# A minibinder against mycothiol acetyltransferase

The binder covers a surface of mycothiol acetyltransferase from Planctomycetia that takes in a C-terminal strand, the neighbouring N-terminus and a helical patch. All structures and effects on binding described here are computed, not measured.

Target sequence: MAITYYKRLRMEIDLNGSALPRSLPEPLYWAPWDEPLLADHAEVKYLSFRSEIDAAVFPCLGDRYGCQRLMREIRRKPGFLPEATWLIAGPEGYVGTIQGVVDYGPIGAIQNVGVIPSYRGLGLGRALVDRALAGFIQAGLERAYLEVTAENRAAVQLYRSLGFRRAKTLYKAVDG

Starting binder, 78 residues: VEEQFKAKADELYDFIEKGAIRSPEEELEKDIGFNPMFDEDSFKKFKALFDRIVAFMKEHGISDARARELLREVRAAR

Predicted complex (target, then binder):
């Protein structure tokens, strides 16, 4: 009987006052949180993660119905923050998602950041994080954190470039 | 022998319940299997408990399939 272990990082950032959200490349635009968009967040999450390492780390991310259940759990959190929860919309549908919640402290917690494969390399992951951080600032928060799989080197580099610093090492066990 | 296995599994599940980090993903996974997340110090203890279960299986010839069935029984009884 074997278990796979994944190293994860808790990374944190100090929020330093107002920030303007980035402009998106045309024809992309921001879709602010609205209740009917819950299913769209779930679908973009699925399409973004199903072929990525985090689908191995969190099996629900590899399953379309798992992503729907996950998005409902995120929405139900007492600290769910619409101002930090966004879709990026394109001409053929939604292409990027981010969700933010307010956790104890208070501290902003970024849940999942996803961009569908065909829209990667356009700076959309950075834009999503910047937009969520702006929402945390608007809510009066002074700090934010996220958790990221250490093996996802591109994501770790992105968060470091935004000013996130490693605060804690975590380990996730996954039953094979 | 199987009651001894179940006692070790109970200890493991107790440790998970007291010490695992909770997240929306973890809430969904509790019904699928045991996929806990820990800080580094708690992870060392978890691994030690899990490794004792594996060693017990090998010592007593408990198959992977049977061990998983016993783990499910212990979990269901909690």
């Amino acid at each position: 009987m074997a278990i796979t272990y994944y190293k994860r990082l808790r990374m944190e950032i100090d929020l330093n006052g107002s920030a303007l959200p980035r402009s998106l490349p045309e024809p992309l635009y921001w879709a602010p949180w609205d209740e009917p968009l819950l299913a769209d967040h779930a679908e973009v999450k699925y399409l973004s993660f199903r072929s990525e390492i985090d689908a191995a780390v969190f099996p629900c991310l590899g399953d379309r119905y798992g992503c729907q259940r996950l998005m409902r759990e995120i929405r139900r959190k007492p600290g769910f923050l619409p101002e930090a929860t966004w879709l990026i919309a394109g001409p053929e549908g939604y292409v990027g998602t981010i969700q933010g919640v307010v956790d104890y402290g208070p501290i902003g917690a970024i849940q999942n950041v996803g961009v569908i494969p065909s829209y990667r390399g356009l700076g959309l992951g950075r834009a999503l994080v910047d937009r969520a951080l702006a929402g945390f600032i608007q809510a009066g928060l002074e700090r934010a954190y996220l958790e990221v799989t250490a093996e996802n080197r591109a994501a770790v580099q992105l968060y470091r470039s935004l000013g996130f610093r490693r605060a804690k090492t975590l380990y996730k066990a996954v039953d094979g | 022998v199987e009651e001894q296995f179940k006692a070790k599994a109970d200890e493991l599940y107790d440790f998970i319940e007291k010490g695992a980090i909770r997240s929306p993903e973890e809430e969904l996974e509790k019904d699928i299997g045991f996929n806990p997340m820990f800080d580094e110090d708690s992870f060392k203890k978890f691994k030690a408990l899990f490794d004792r279960i594996v060693a017990f299986m090998k010592e007593h010839g408990i198959s992977d399939a049977r061990a998983r069935e016993l783990l499910r029984e212990v979990r269901a009884a909690r």

Binder residues 36–39 form a strand alongside target Y171–A173. The binder's helix 2 lies against the patch around target C60 and L70, while its helices 3 and 4 cover target M1, I3 and Y5. Each candidate is built from the best design so far, called the reference, and compared with it.

## Helix 2 and the strand pairing

With E25→D and E29→L, the binder is predicted to be looser than the reference. The shorter D25 still touches target F58 and C60 but loses target L70 and the hydrogen bond to target N112. Leucine at 29 gives up the salt bridge to target K172 and finds no lasting partner. Either loss could contribute.

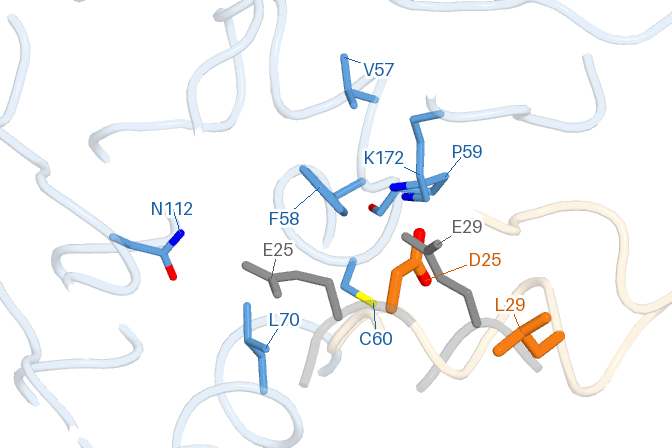
E25→D and E29→L near target F58, C60, N112 and K172, with old side chains gray, new ones orange and target residues blue. Throughout, dashed lines are the polar contacts of just the one model drawn; the text goes by what most predictions agree on, which may be fewer bonds.

Given M37→D and F38→N, the candidate is expected to fall far short of the reference in binding. Binder M37 originally rests against target L170 and K172, and F38 pairs its backbone with target Y171. The candidate cannot be placed reliably, so its contacts are unknown. Two small polar residues may suit both the packing and the strand shape poorly.

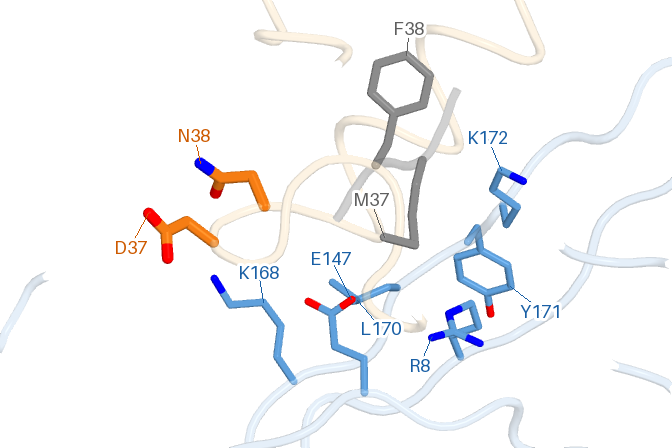
M37→D and F38→N laid onto the reference pose, near target L170, Y171 and K172.

The D39→V and F50→Y pair is predicted to be about affinity-neutral, and is not kept. Valine settles against target L170, which aspartate only grazed. Y50 retains the contacts with target M1 and I3 and adds a hydrogen bond to that methionine's backbone. Binder E40 also pairs with target T169, yet these additions bring no clear advantage.

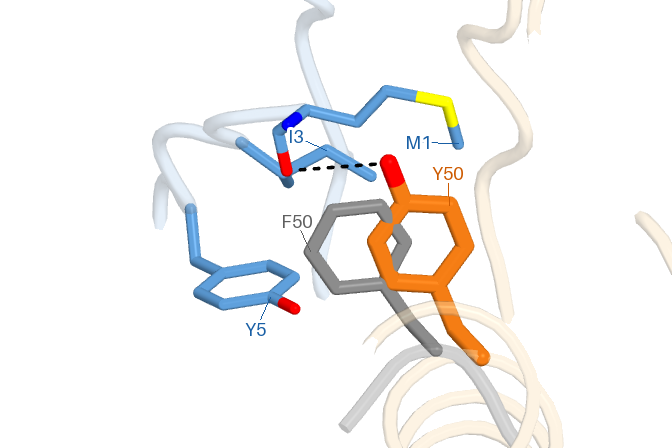
F50→Y beside target M1, I3 and Y5.

I32→Q and P36→V give what is predicted to be a better binder, which becomes the reference. Neither residue at 32 has a lasting target contact. V36 keeps the backbone bond to target A173, and new backbone bonds link binder F34 to target D175 and binder E40 to target T169. Valine favors strands and has the amide hydrogen that proline lacks, which may help extend the pairing, though its effect is not isolated.

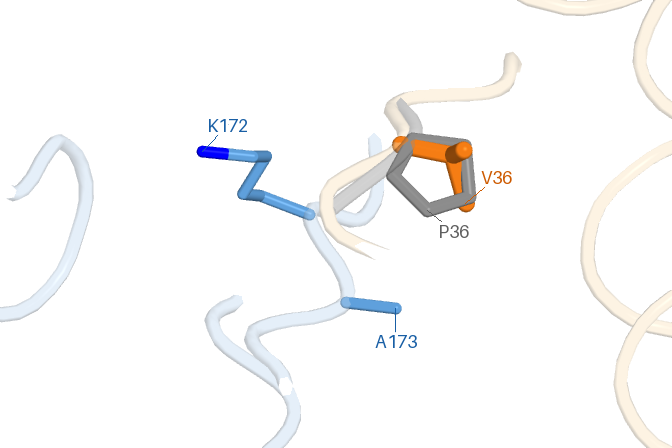
P36→V beside target K172 and A173.

## The binder's helices, loop and strand

In terms of predicted binding, F43→L with D64→E makes the binder inferior to the reference. L43 still meets target Y5 and Y171, and E64 still hydrogen-bonds to target M1. Binder F46 gains contacts with target I3 and Y5, but the backbone bond from binder E40 to target T169 disappears, a possible source of the decline.

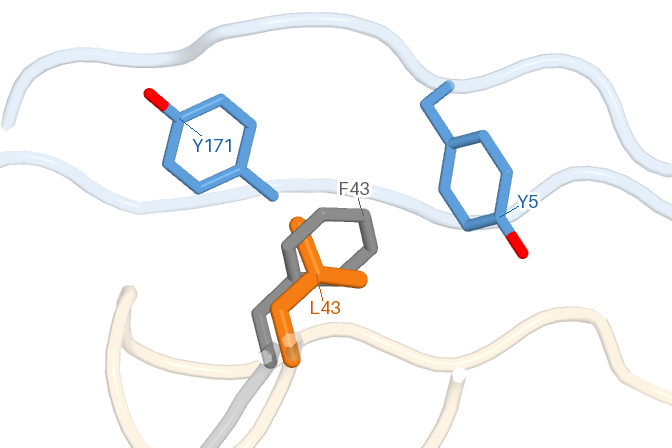
F43→L beside target Y5 and Y171.

The modelled consequence of E29→L and F38→D is greatly weakened binding, with a shifted pose. Position 29 trades its salt bridge to target K172 for contacts with target C60, G66 and R69. Position 38 leaves its pairing with target Y171 for a backbone bond to target K168. Binder P24 and E25 lose contacts on the helical patch, suggesting that the disruption spreads well beyond the edits.

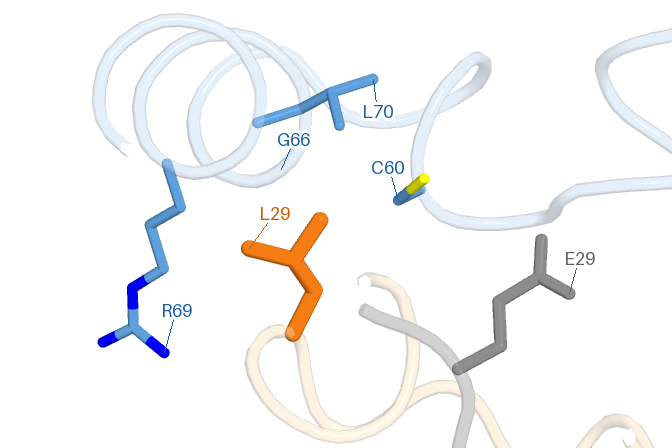
E29→L near target C60, G66, R69 and L70, with the old binder laid onto the new pose.

With F34→L and V36→Y, the binder is predicted to be tighter than the reference, and both edits carry forward. L34 touches target I3 and D175 as phenylalanine did, and both positions keep their backbone bonds. Binder E26 loses a salt bridge to target K172, so the contacts do not explain the gain.

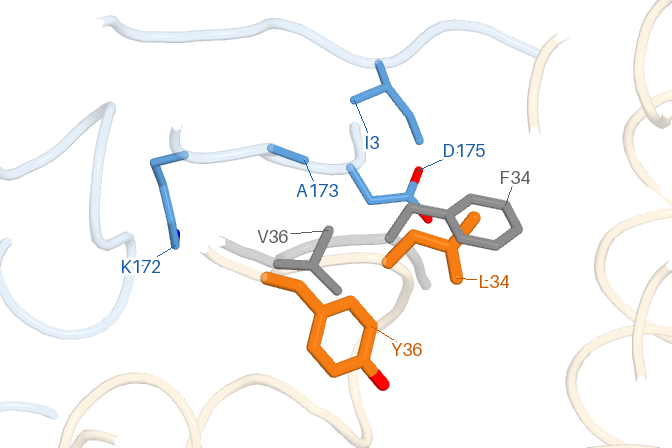
F34→L and V36→Y near target I3, K172, A173 and D175.

Given N35→V and F38→V, binding is expected to fall far below that of the new reference. Valine cannot replace the hydrogen bond from binder N35 to the backbone of target D175, and binder L34 loses its bond to the same residue. V38 still pairs with target Y171. A loosened loop is one plausible cause, and the missing ring at 38 is another.

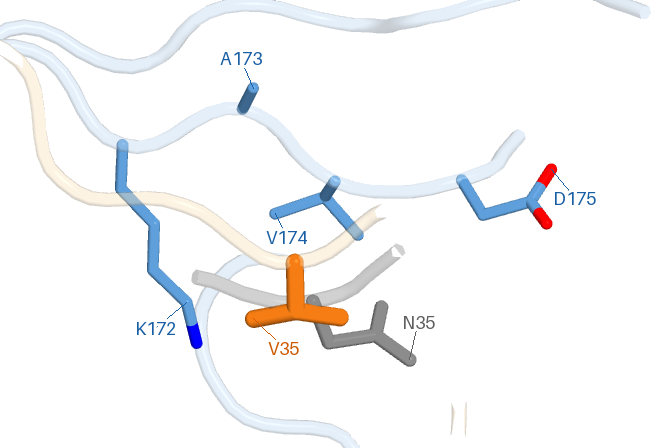
N35→V near target K172, A173, V174 and D175.

For the modelled complex, L34→Y with L71→H is an affinity-reducing change. Y34 keeps leucine's contacts and also reaches target M1, which position 71 continues to touch. No lost contact accounts for the result, although more polar groups may sit poorly around the methionine.

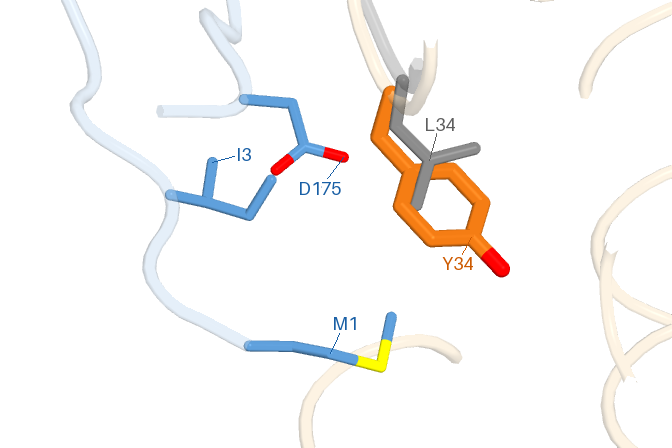
L34→Y beside target M1, I3 and D175.

Y36→R and M37→E yield a binder predicted to be poorer than the reference. R36 keeps the backbone bond to target A173. E37 still lies against target L170 and K172 and gains a salt bridge to target R8, but it also approaches the like charge of target E147. That repulsion, along with the lost bond from binder L34 to target D175, may outweigh the new pair.

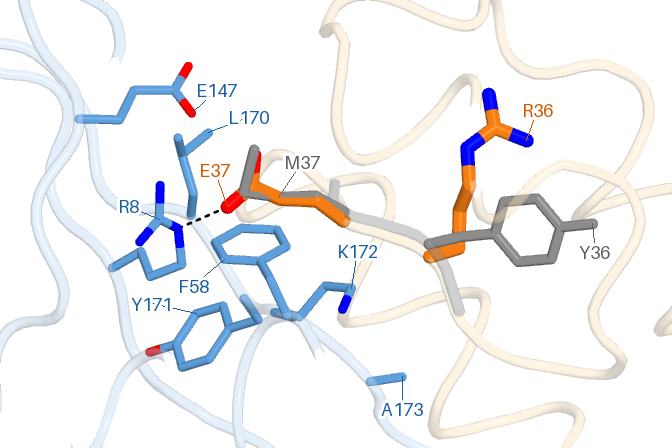
Y36→R and M37→E near target R8, E147, L170, K172 and A173.

As far as computed binding goes, F38→M with I53→L leaves the binder inferior to the reference. M38 maintains the pairing with target Y171, and position 53 only brushes target M1 before and after. Elsewhere, binder I21, E29 and E40 lose links to target L170, F58 and T169 respectively, while binder E26 and F46 gain contacts. The ring at 38 may support the interface indirectly.

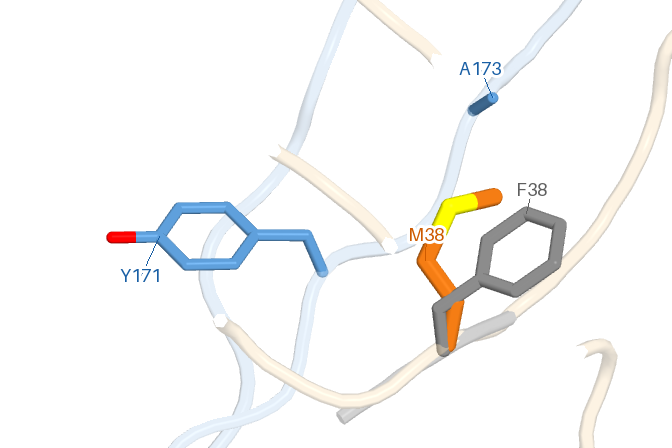
F38→M beside target Y171 and A173.

## The helical patch and the target's N-terminus

The predicted consequence of E29→L and F50→Q is much weaker binding. L29 touches target P59 and C60 in place of target F58 and cannot form the salt bridge to target K172. Where F50 covered target M1 and I3, glutamine only skims target A2 and I3. Losing a charge pair and a hydrophobic contact together plausibly explains the large drop.

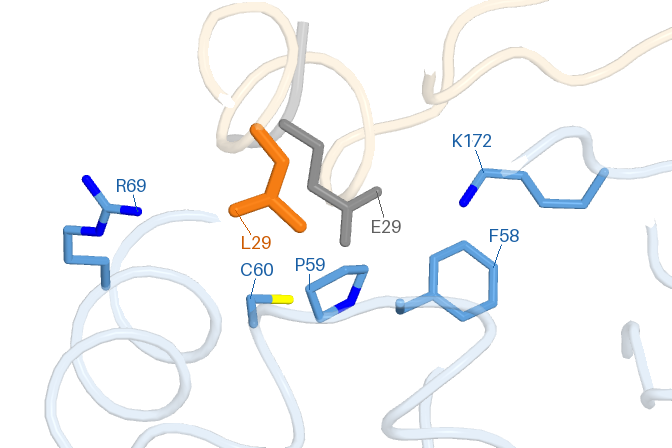
E29→L near target F58, P59, C60, R69 and K172.

With L28→V and F43→V, the binder is modelled as tighter and becomes the reference. V28 stays against target C60, R69 and L70, lets go of target E73 and gains a backbone hydrogen bond to target R69. Binder P24 and E27 now touch target E73, despite the like charges of the two glutamates. V43 keeps target Y5 and Y171. Smaller side chains may allow a closer fit, but neither edit can be credited alone.

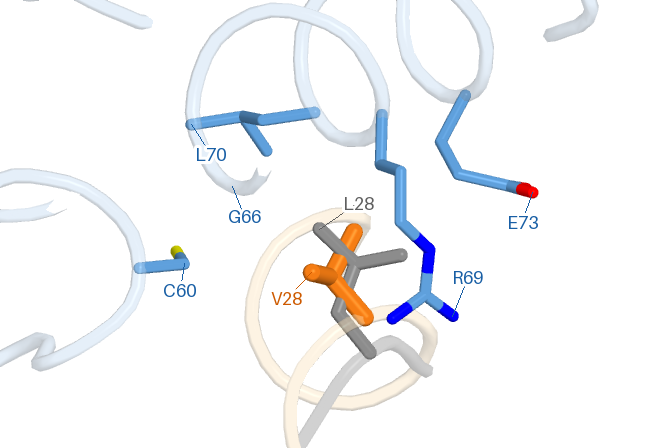
L28→V among target C60, G66, R69, L70 and E73.

Given P24→Y and Y36→D, the candidate is expected to bind less well than the reference. Y24 keeps target I74 and K77 but exchanges target E73 for target Q111. D36 retains its backbone bond to target A173, though aspartate generally favors strands less than tyrosine does. Binder E26 regains its salt bridge to target K172, which apparently does not compensate as binder I21 and E27 lose packing.

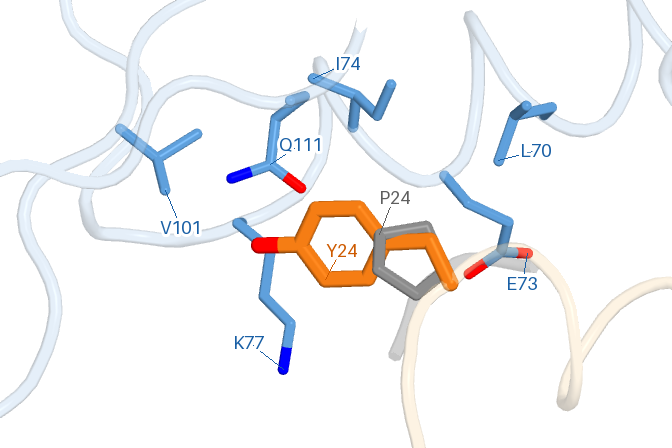
P24→Y near target E73, I74, K77 and Q111.

In the predicted complex, P24→L with F38→L reduces affinity. L24 meets target E73, I74 and K77 as proline did, and L38 still pairs with target Y171. However, binder I21 leaves target L170 and binder E27 leaves target E73. The rigid proline or the aromatic ring may help hold those residues in place.

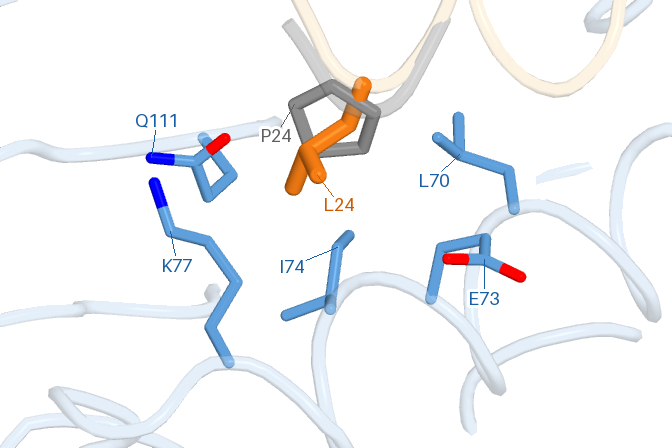
P24→L near target L70, E73, I74 and K77.

V54→Y and D64→N give a binder predicted to be about on par with the reference, which stays unchanged. The larger Y54 remains at the fringe of target M1. N64 keeps aspartate's packing and its hydrogen bond to that residue's backbone, suggesting that this contact needs no negative charge.

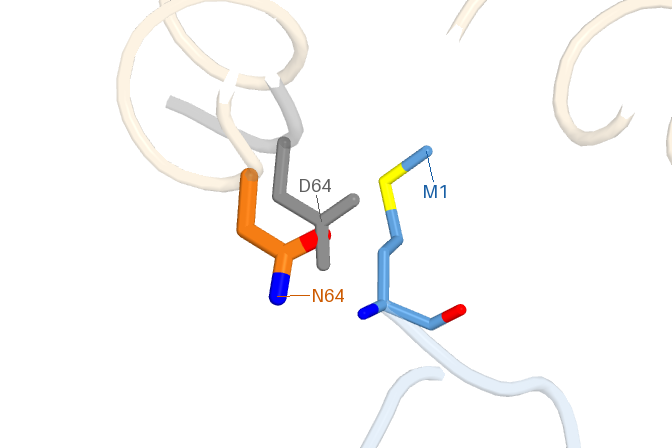
D64→N beside target M1.

## The whole interface

The best design carries L28→V, I32→Q, F34→L, P36→Y (by way of valine) and F43→V. It is predicted to bind far better than the starting design, and its interface is modelled with confidence.

Final binder: VEEQFKAKADELYDFIEKGAIRSPEEEVEKDQGLNYMFDEDSVKKFKALFDRIVAFMKEHGISDARARELLREVRAAR

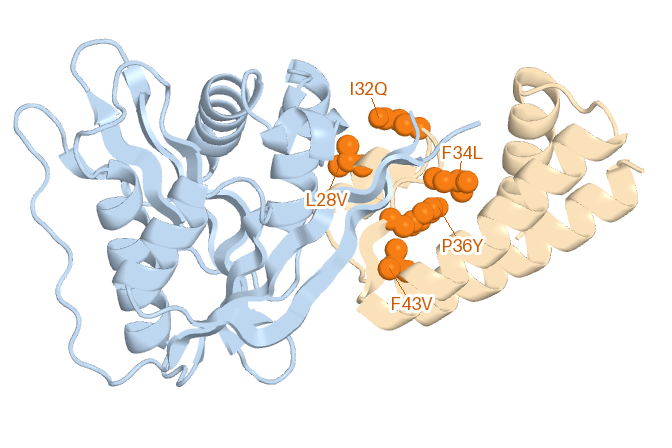
The final complex, with the target pale blue, the binder pale orange and side chains that differ from the start as orange spheres.

The predictions favor a binder that follows the target's C-terminal strand, with binder 36 and 38 pairing to target A173 and Y171, and binder L34 and N35 bonding to target D175. Because edits come in pairs, preferences at single positions are inferences. Tyrosine or valine appears to suit 36, and methionine suits 37. Phenylalanine is favored at 38, where every candidate with a replacement fares worse, even when the backbone pairing survives.

At the helical patch, the predictions favor binder P24, a compact V28, and glutamates at 25 and 29 that reach target N112 and K172. Near the target's N-terminus, they favor an aromatic ring at binder 50, leucines at 34 and 71, and aspartate or asparagine at 64. Valine at 43 is enough to meet target Y5 and Y171, although the candidate with leucine there fares worse.

The models argue against charged residues at binder 36–38, leucine at 29, valine at 35 and glutamine at 50. New contacts that come at the expense of the bonds to target D175, or of the salt bridge from binder E29, bring no predicted gain.